# Recognition of a CdiI immunity protein domain by a nanobody

Target, a CdiI immunity protein domain-containing protein from Alphaproteobacteria: MRASPEFLKFGRWFMQDISGGAPTLDEMYDFVLNLFRGEERVRLRQFIDRALREASDETLKGLWKETDADIYFPTAQDLRAFLTGARDRL

Starting binder, a nanobody (VHH) of 118 residues: QVQLVEYGGGSVQAGGYLRLSCVASGSISSFAQMGWYRQAPGKERELVASILSDGDPSYADSVKGRFTISRDNAKNTVYLQMNSLKPEDTAVYYCAAIQRLRYMEFYWGQGTQVTVSS

Backbone model:
Amino acid sequence: MRASPEFLKFGRWFMQDISGGAPTLDEMYDFVLNLFRGEERVRLRQFIDRALREASDETLKGLWKETDADIYFPTAQDLRAFLTGARDRL
Amino acid sequence: QVQLVEYGGGSVQAGGYLRLSCVASGSISSFAQMGWYRQAPGKERELVASILSDGDPSYADSVKGRFTISRDNAKNTVYLQMNSLKPEDTAVYYCAAIQRLRYMEFYWGQGTQVTVSS
């Protein structure tokens, strides 16, 4: 399983360094997910849902690494919770 | 460093209208998204409306059909037209903006109070 273009775009927004204000996770979801409109939003949701359903823990960590996101999840369970939060808002 | 300042808050009766403005100290054309959050007493801050750099708006279900977000890049300003106001719209309204080139840049205004009395 390879990261979709939408998943790459999504993941690149999530960095450890944040300038300006300090948003909560819910606020980050709100603004980042609202960048995805129409079919792009549908494709992102479908990819995340498929990854959560079908990817092994190792594969899922690999998908996240493909995004070059600066945020690391200590466990695959933490990554699954994060991606579930995003999917549920799409 | 960009600063966001909200204007246009105040008190109105239910059924009334207000127009909020969010003026940025720099160009807003580079922001991927700008928007409005609100926080009522004892509640979490919630996204109300947002607008992408190309003018594509998005709204919370609770305000669809009543609120309209727009932007004027020449004035570095984002507006929230609030019509058919209800007491449950009472909150502090915050302008927010997000920009991503290499790192996420997230900006908040100081907030403006909106009070809707029955």

Residues are numbered sequentially along each chain, without an antibody numbering scheme. Every structure and binding outcome described here was computed, and none was measured.

The site on the target comprised helical residues, among them Trp13, Glu27, Met28, Phe31, Asn34 and Leu35, together with the loop from Met15 to Pro23 and a further loop residue, Arg37. In the starting model, the binder's CDR3 lay against target Trp13 and Phe31 and paired its backbone with target Ser19 and Gly21. CDR1 also met the helical surface, and CDR2 reached target Arg37. From the binder's framework, Tyr37 and Leu47 touched target Phe31, while Arg45 formed a salt bridge with target Glu27.

Each step mutated the best design so far, called the incumbent.

## Step 1. Gln33→Glu/Ile98→Met/Gln99→Arg

Gln33 in CDR1 touched target Phe31, Asn34 and Leu35 and hydrogen-bonded to the Phe31 backbone. In CDR3, Ile98 lay against target Trp13 and Phe31, while Gln99 grazed Trp13. With the three mutations, predicted affinity increased, and the variant became the incumbent.

Glu33 hydrogen-bonded to target Asn34, and Met98 kept both aromatic neighbors while reaching target Val32 and Leu35. Arg99 remained peripheral. The longer, flexible methionine may have fitted the hydrophobic surface better, although no single mutation could be credited.

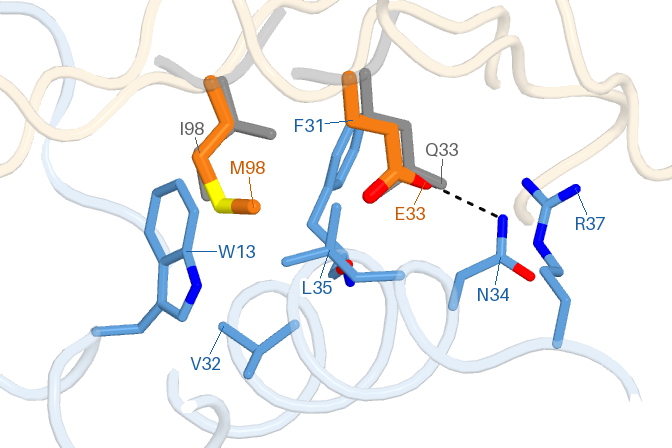
Gln33→Glu and Ile98→Met near target Trp13, Phe31, Val32, Asn34 and Leu35, with old side chains in gray, new ones in orange and target residues in blue. These views use one predicted model apiece and draw its polar contacts as dashes; the text goes by what most predictions agree on, which may be fewer bonds.

## Step 2. Arg99→Val

Arg99 in CDR3 made only glancing contact with target Trp13. The binder carrying valine was predicted to underperform the incumbent by a wide margin.

No reliable binding pose emerged, which so marginal a contact did not explain. Since both glutamine and arginine had been accommodated, a short, β-branched side chain may have disturbed the loop's conformation.

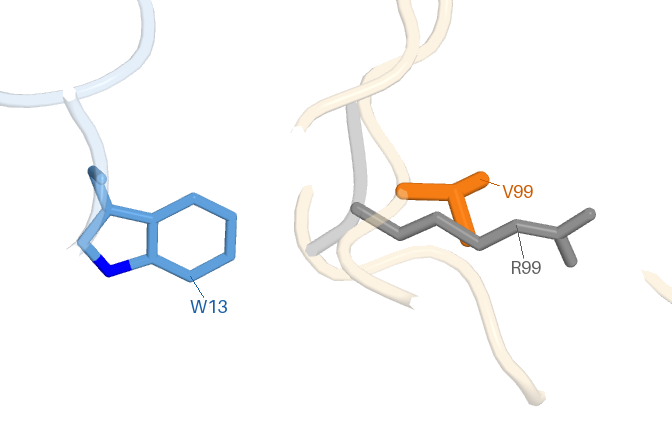
Arg99→Val beside target Trp13.

## Step 3. Asp56→Gly/Met98→Ile/Arg99→Gln

Asp56 in CDR2 held target Arg37 through a salt bridge and a backbone hydrogen bond. Met98 touched target Trp13, Phe31, Val32 and Leu35, and Arg99 grazed Trp13. With glycine introduced and both CDR3 positions returned to their starting residues, computed affinity fell sharply.

The binder could not be placed with confidence. It differed from the starting design only by Glu33 and Gly56, suggesting that one or both were poorly tolerated alongside the original CDR3.

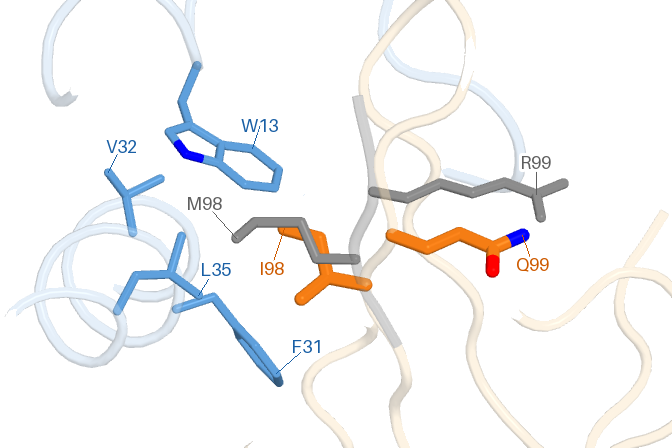
Met98→Ile and Arg99→Gln with target Trp13, Phe31, Val32 and Leu35.

## Step 4. Ala32→Arg/Asp56→Met

Ala32 in CDR1 rested on target Trp13, and Asp56 was paired with target Arg37. Relative to the incumbent, the mutations seemed in the model to disfavor complex formation.

Arg32 still touched target Trp13 but brought a positive charge near target Lys9. Met56 lay against target Arg37 without the salt bridge or hydrogen bond. Charge repulsion was a plausible cost, though it could not be separated from the change in CDR2.

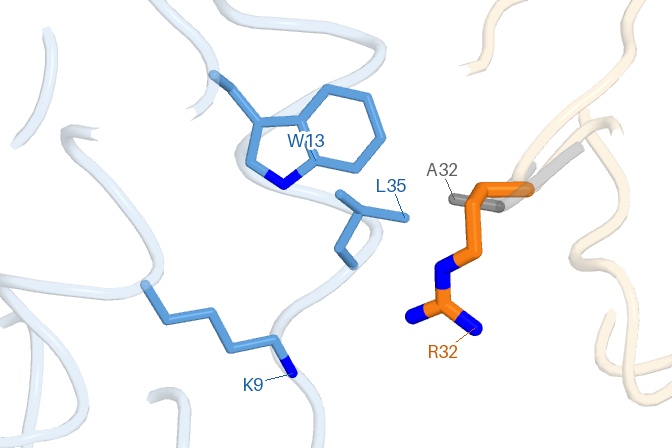
Ala32→Arg with target Lys9, Trp13 and Leu35.

## Step 5. Glu33→Tyr

Glu33 touched target Phe31 and Leu35 and hydrogen-bonded to target Asn34. Carrying tyrosine there, the binder was expected to attach less firmly.

Tyr33 met target Phe31 and Asn34, but the hydrogen bond and the Leu35 contact disappeared. A bulky ring was apparently a poor substitute for a flexible polar group that could accept a hydrogen bond from the asparagine.

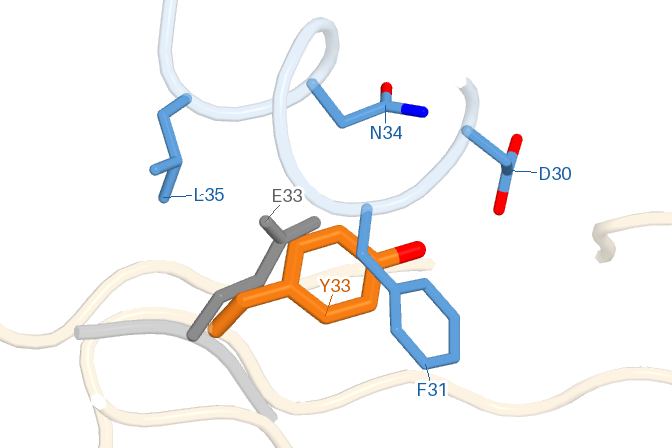
Glu33→Tyr against target Asp30, Phe31, Asn34 and Leu35.

## Step 6. Arg100→Phe

Arg100 in CDR3 lay along target Arg12, Trp13 and Met15, hydrogen-bonded to the Arg12 backbone and formed a salt bridge with target Asp68. On its replacement by phenylalanine, predicted affinity decreased.

Phe100 preserved the packing but neither polar interaction. This suggested that the guanidinium group contributed something that hydrophobic contact alone could not supply.

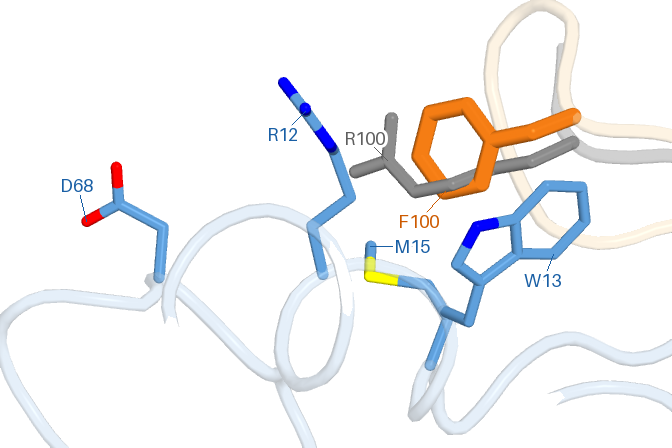
Arg100→Phe among target Arg12, Trp13, Met15 and Asp68.

## Step 7. Phe106→Tyr

Phe106 in CDR3 set its ring against target Pro23 and Phe31, while its backbone paired with target Ser19 and Gly21. The tyrosine variant underperformed the incumbent in modelled binding.

Tyr106 retained these interactions and added target Ile18. However, binder Met104 lost target Met28, and binder Glu33 lost target Leu35. The hydroxyl may have been awkward in this largely nonpolar setting, where it would have to shed water.

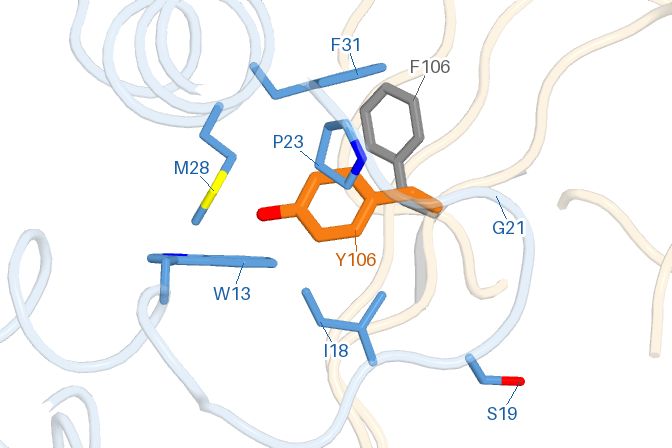
Phe106→Tyr with target Ile18, Ser19, Gly21, Pro23, Met28 and Phe31.

## Step 8. Gly35→Pro/Met98→His

Gly35, at the end of CDR1, scarcely reached target Phe31, whereas Met98 spanned target Trp13, Phe31, Val32 and Leu35. With proline and histidine introduced, computed affinity fell steeply.

No dependable pose remained to inspect. Proline could have distorted the backbone, and histidine could have been too polar for the hydrophobic patch. Either might have been responsible.

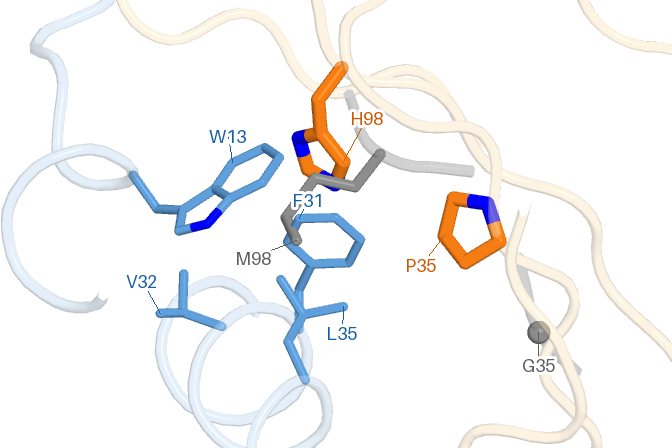
Gly35→Pro and Met98→His with target Trp13, Phe31, Val32 and Leu35.

## Step 9. Ser58→Glu

Ser58 in CDR2 lightly brushed target Asn34 and Arg37. Relative to the incumbent, glutamate was predicted to disfavor complex formation.

Glu58 lay against target Arg37 without forming a salt bridge, and binder Glu33 lost contact with target Leu35. The carboxylate may have paid a desolvation cost for little return, despite the opposite charge nearby.

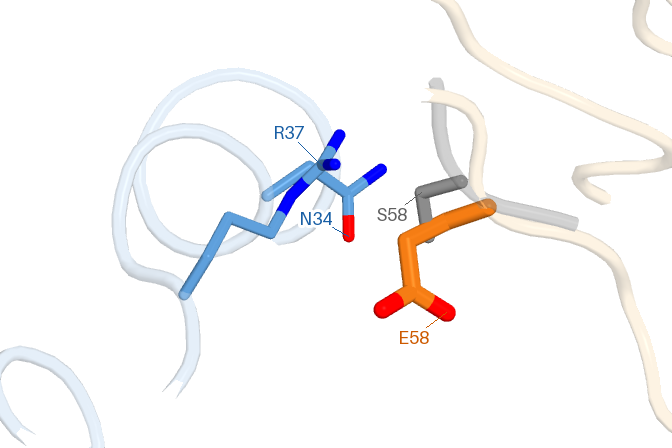
Ser58→Glu near target Asn34 and Arg37.

## Step 10. Met104→Leu/Phe106→Trp

Both CDR3 residues paired their backbones with the target loop. The side chain of Met104 touched target Ile18 and Met28, and that of Phe106 touched target Pro23 and Phe31. Carrying both mutations, the binder was predicted to attach far more firmly, and it became the incumbent.

The backbone pairing and earlier packing at both positions survived. Leu104 added target Trp13 and Met15, while Trp106 added target Glu27 and Met28. Binder Tyr37 also gained a hydrogen bond to the backbone of target Glu27. The branched leucine and broader indole probably filled the space between the target's loop and helices more completely, though their shares were not resolved.

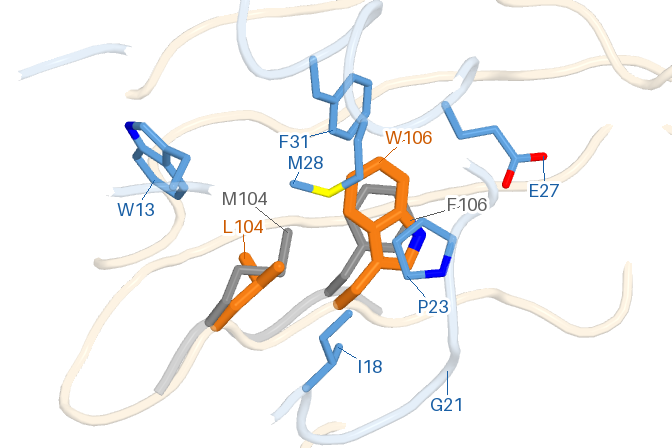
Met104→Leu and Phe106→Trp among target Trp13, Ile18, Pro23, Glu27, Met28 and Phe31.

## Step 11. Ala96→Gly

Ala96, at the base of CDR3, rested against target Phe31. On removal of its methyl group, predicted affinity decreased greatly.

Gly96 hardly reached the ring. In the binder's framework, Leu47 also lost target Phe31, and Tyr37 lost its packing and hydrogen bond with target Glu27. The methyl group seemed to support a wider arrangement of contacts, which glycine's flexibility may have loosened further.

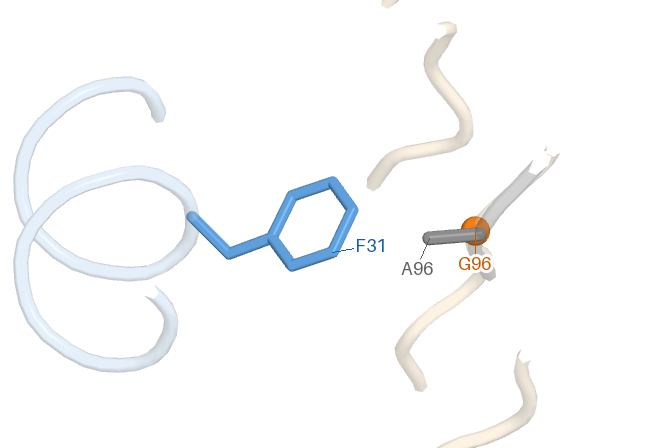
Ala96→Gly beside target Phe31.

## Step 12. Asp56→Gly/Trp106→Phe

Asp56 engaged target Arg37 through packing, a salt bridge and a backbone hydrogen bond. Trp106 covered target Pro23, Glu27, Met28 and Phe31. The double mutant roughly matched the incumbent in predicted binding and was not carried forward.

Gly56 kept only the backbone hydrogen bond, while Phe106 lost target Glu27 but held the other contacts. Unless the mutations offset each other, neither the salt bridge nor the indole was essential here, which hinted that Leu104 had mattered in step 10.

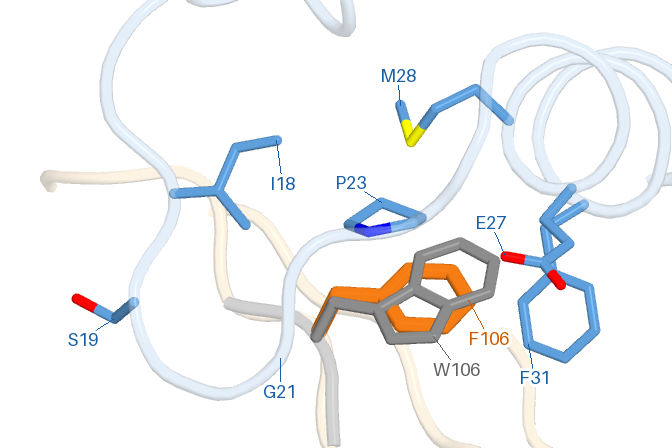
Trp106→Phe with target Ser19, Gly21, Pro23, Glu27, Met28 and Phe31.

## Step 13. Ser50→Phe/Ala97→Val/Trp106→Lys

Ser50 in CDR2 touched target Phe31 and hydrogen-bonded to target Asn34. In CDR3, Ala97 grazed target Phe31, and Trp106 lay between the target's loop and helix. With the three mutations introduced, modelled affinity fell drastically.

The model offered no trustworthy pose. Lysine would put a charge where aromatic rings had packed, and Phe50 would replace a small hydrogen-bonding group with a large ring. Both were plausible liabilities, and a contribution from Val97 could not be excluded.

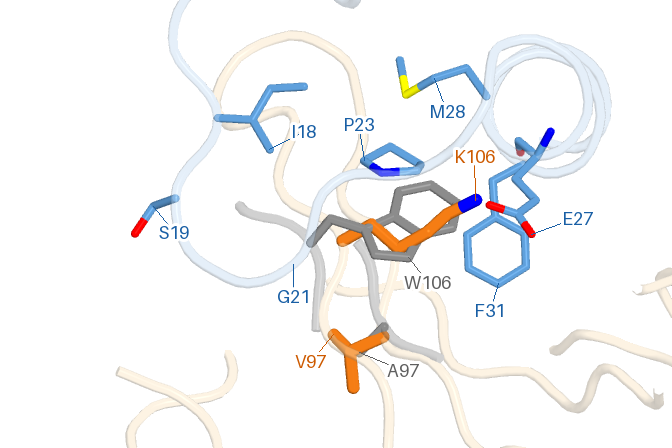
Trp106→Lys and Ala97→Val, laid onto the earlier design's pose, with target Pro23, Glu27, Met28 and Phe31.

## Step 14. Glu33→Trp/Met34→Val

In CDR1, Glu33 touched target Phe31 and hydrogen-bonded to target Asn34, while binder Met34 only skimmed Phe31. Relative to the incumbent, the mutations were computed to disfavor complex formation strongly.

Trp33 touched target Phe31 without the hydrogen bond, and Val34 made no consistent contact. Binder Tyr37 and Leu47 both lost target Phe31. Together with step 5, this suggested that large rings fitted position 33 poorly, although Val34 might also have altered the nanobody's internal packing.

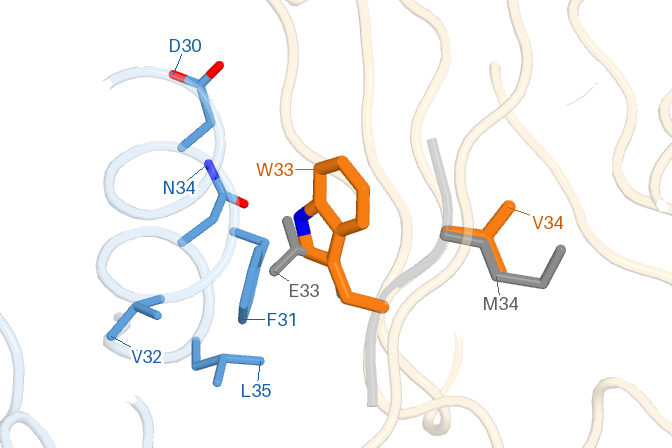
Glu33→Trp and Met34→Val near target Asp30, Phe31, Val32, Asn34 and Leu35.

## Step 15. Arg100→Trp/Trp106→Tyr

Arg100 lay along target Arg12, Trp13 and Met15 and hydrogen-bonded to the Arg12 backbone. Trp106 covered target Pro23, Glu27, Met28 and Phe31. Carrying both replacements, the binder was expected to attach much less firmly.

Its position on the target became uncertain. The result echoed steps 6 and 7, in which an aromatic residue at 100 and tyrosine at 106 had each been unfavorable, so both mutations probably contributed.

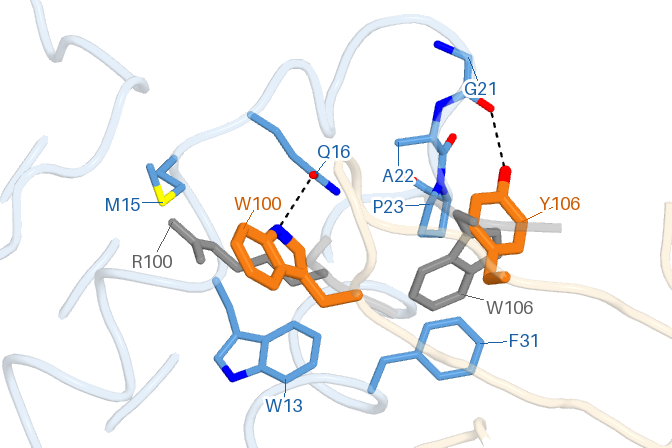
Arg100→Trp and Trp106→Tyr with target Trp13, Met15, Gly21, Pro23 and Phe31.

## Step 16. Leu52→Trp/Leu104→Tyr

Leu52 in CDR2 touched target Leu35 and Arg37, and Leu104 sat among target Trp13, Met15, Ile18 and Met28. When both leucines gave way to aromatic residues, predicted affinity decreased severely.

No well-defined complex resulted. Position 104 had accommodated methionine and leucine, so a rigid, polar-tipped ring may have crowded it. Tryptophan at 52 could equally have been too large.

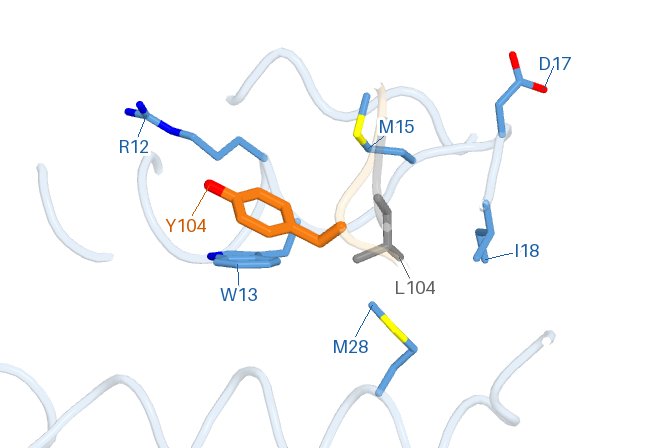
Leu104→Tyr, laid onto the earlier design's pose, with target Trp13, Met15, Ile18 and Met28.

## Step 17. Glu33→Met/Trp106→Phe

Glu33 hydrogen-bonded to target Asn34 and shared target Phe31 with Trp106, which also covered target Pro23, Glu27 and Met28. This variant fell far short of the incumbent in computed binding.

Met33 touched target Phe31 and Asn34 without a hydrogen bond, and Phe106 lost target Glu27 and Met28. Binder Leu47 and Ser50 also lost target Phe31. Because Phe106 had been tolerated in step 12, albeit beside another mutation, the replacement of Glu33 was the likelier cause.

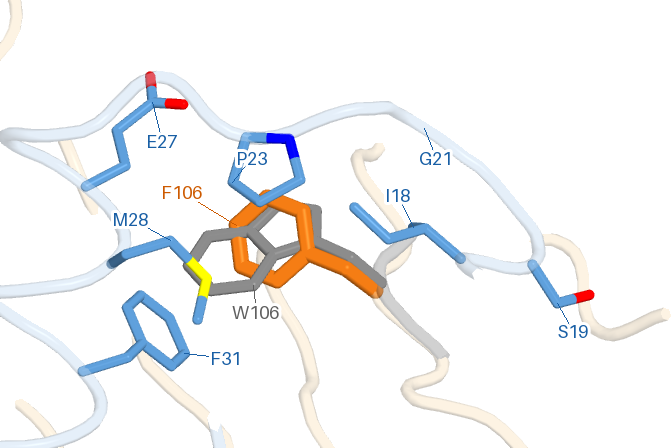
Trp106→Phe near target Ile18, Pro23, Glu27, Met28 and Phe31.

## Step 18. Asp56→Tyr

Asp56 lay against target Arg37, forming a salt bridge and a backbone hydrogen bond. With tyrosine introduced, predicted affinity rose, and the variant became the incumbent.

Tyr56 packed against target Arg37 with neither polar interaction, and binder Met98 lost target Leu35. The contacts alone did not explain the gain. An aromatic face can make a cation–π interaction with arginine, which may have been worth more than a salt bridge competing with water.

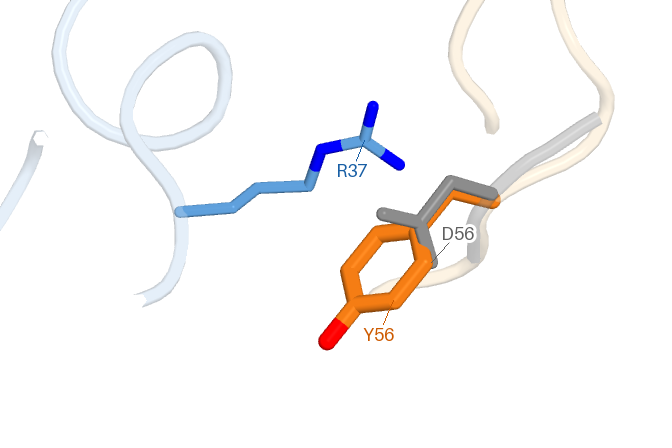
Asp56→Tyr beside target Arg37.

## Step 19. Met98→Asn/Arg100→Tyr

Met98 touched target Trp13, Phe31 and Val32, while Arg100 lay along target Arg12, Trp13 and Met15 and hydrogen-bonded to the Arg12 backbone. Relative to the incumbent, the mutations were predicted to disfavor complex formation heavily.

No convincing pose was found. Asparagine was probably too short and polar for the hydrophobic patch, and tyrosine probably could not reproduce the arginine's hydrogen bonding. Their effects were not separated.

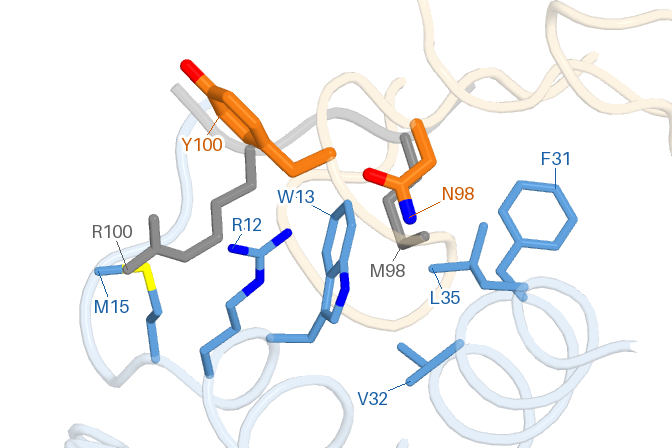
Met98→Asn and Arg100→Tyr, laid onto the earlier design's pose, with target Arg12, Trp13, Met15, Phe31 and Val32.

## The final design and what the target favors

The best design overall came from step 18: QVQLVEYGGGSVQAGGYLRLSCVASGSISSFAEMGWYRQAPGKERELVASILSDGYPSYADSVKGRFTISRDNAKNTVYLQMNSLKPEDTAVYYCAAMRRLRYLEWYWGQGTQVTVSS

It carried Gln33→Glu/Asp56→Tyr/Ile98→Met/Gln99→Arg/Met104→Leu/Phe106→Trp. Its interface was modelled with confidence, and it was predicted to bind far better than the starting nanobody.

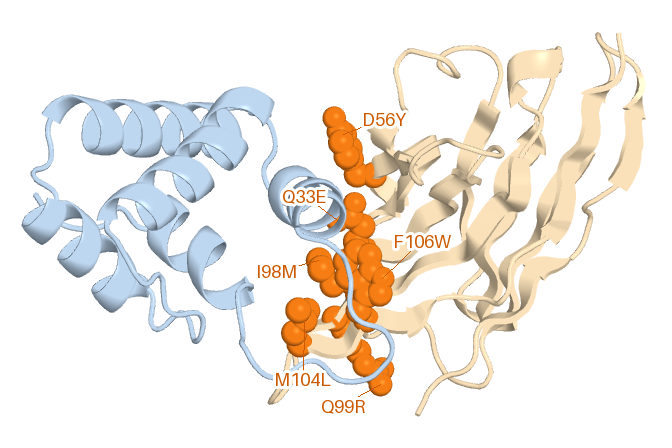
The whole final complex, with the target in pale blue, the binder in pale orange and the side chains that differ from the start as orange spheres.

The predictions favored a binder that fitted nonpolar side chains closely around target Trp13, Met28 and Phe31. In CDR3, this meant alanine at 96, methionine at 98, leucine at 104 and tryptophan at 106, where phenylalanine could also be tolerated. The backbones of 104 and 106 paired with the target loop at Ser19 and Gly21. Binder Tyr37 and Leu47 completed the enclosure of target Phe31, and binder Arg45 met target Glu27.

Around that center, the predictions favored specific polar partners: binder Glu33 and Ser50 for target Asn34, and binder Arg100 for the backbone of target Arg12. Target Arg37 was best served by tyrosine at binder position 56, with binder Leu52 alongside and binder Asp54 supplying a salt bridge. Position 99 favored a long polar side chain despite its slight contact with the target.

Single mutations argued against tyrosine at 33 or 106, glutamate at 58, glycine at 96, valine at 99 and phenylalanine at 100. Combined mutations cautioned, less conclusively, against polar residues at 98, positive charge at 32 or 106, proline at 35 and large rings at 50, 52 or 104. Overall, the predictions favored filling the hydrophobic center while preserving the hydrogen bonds to the target's Asn34 and to its backbone at Arg12, Ser19 and Gly21.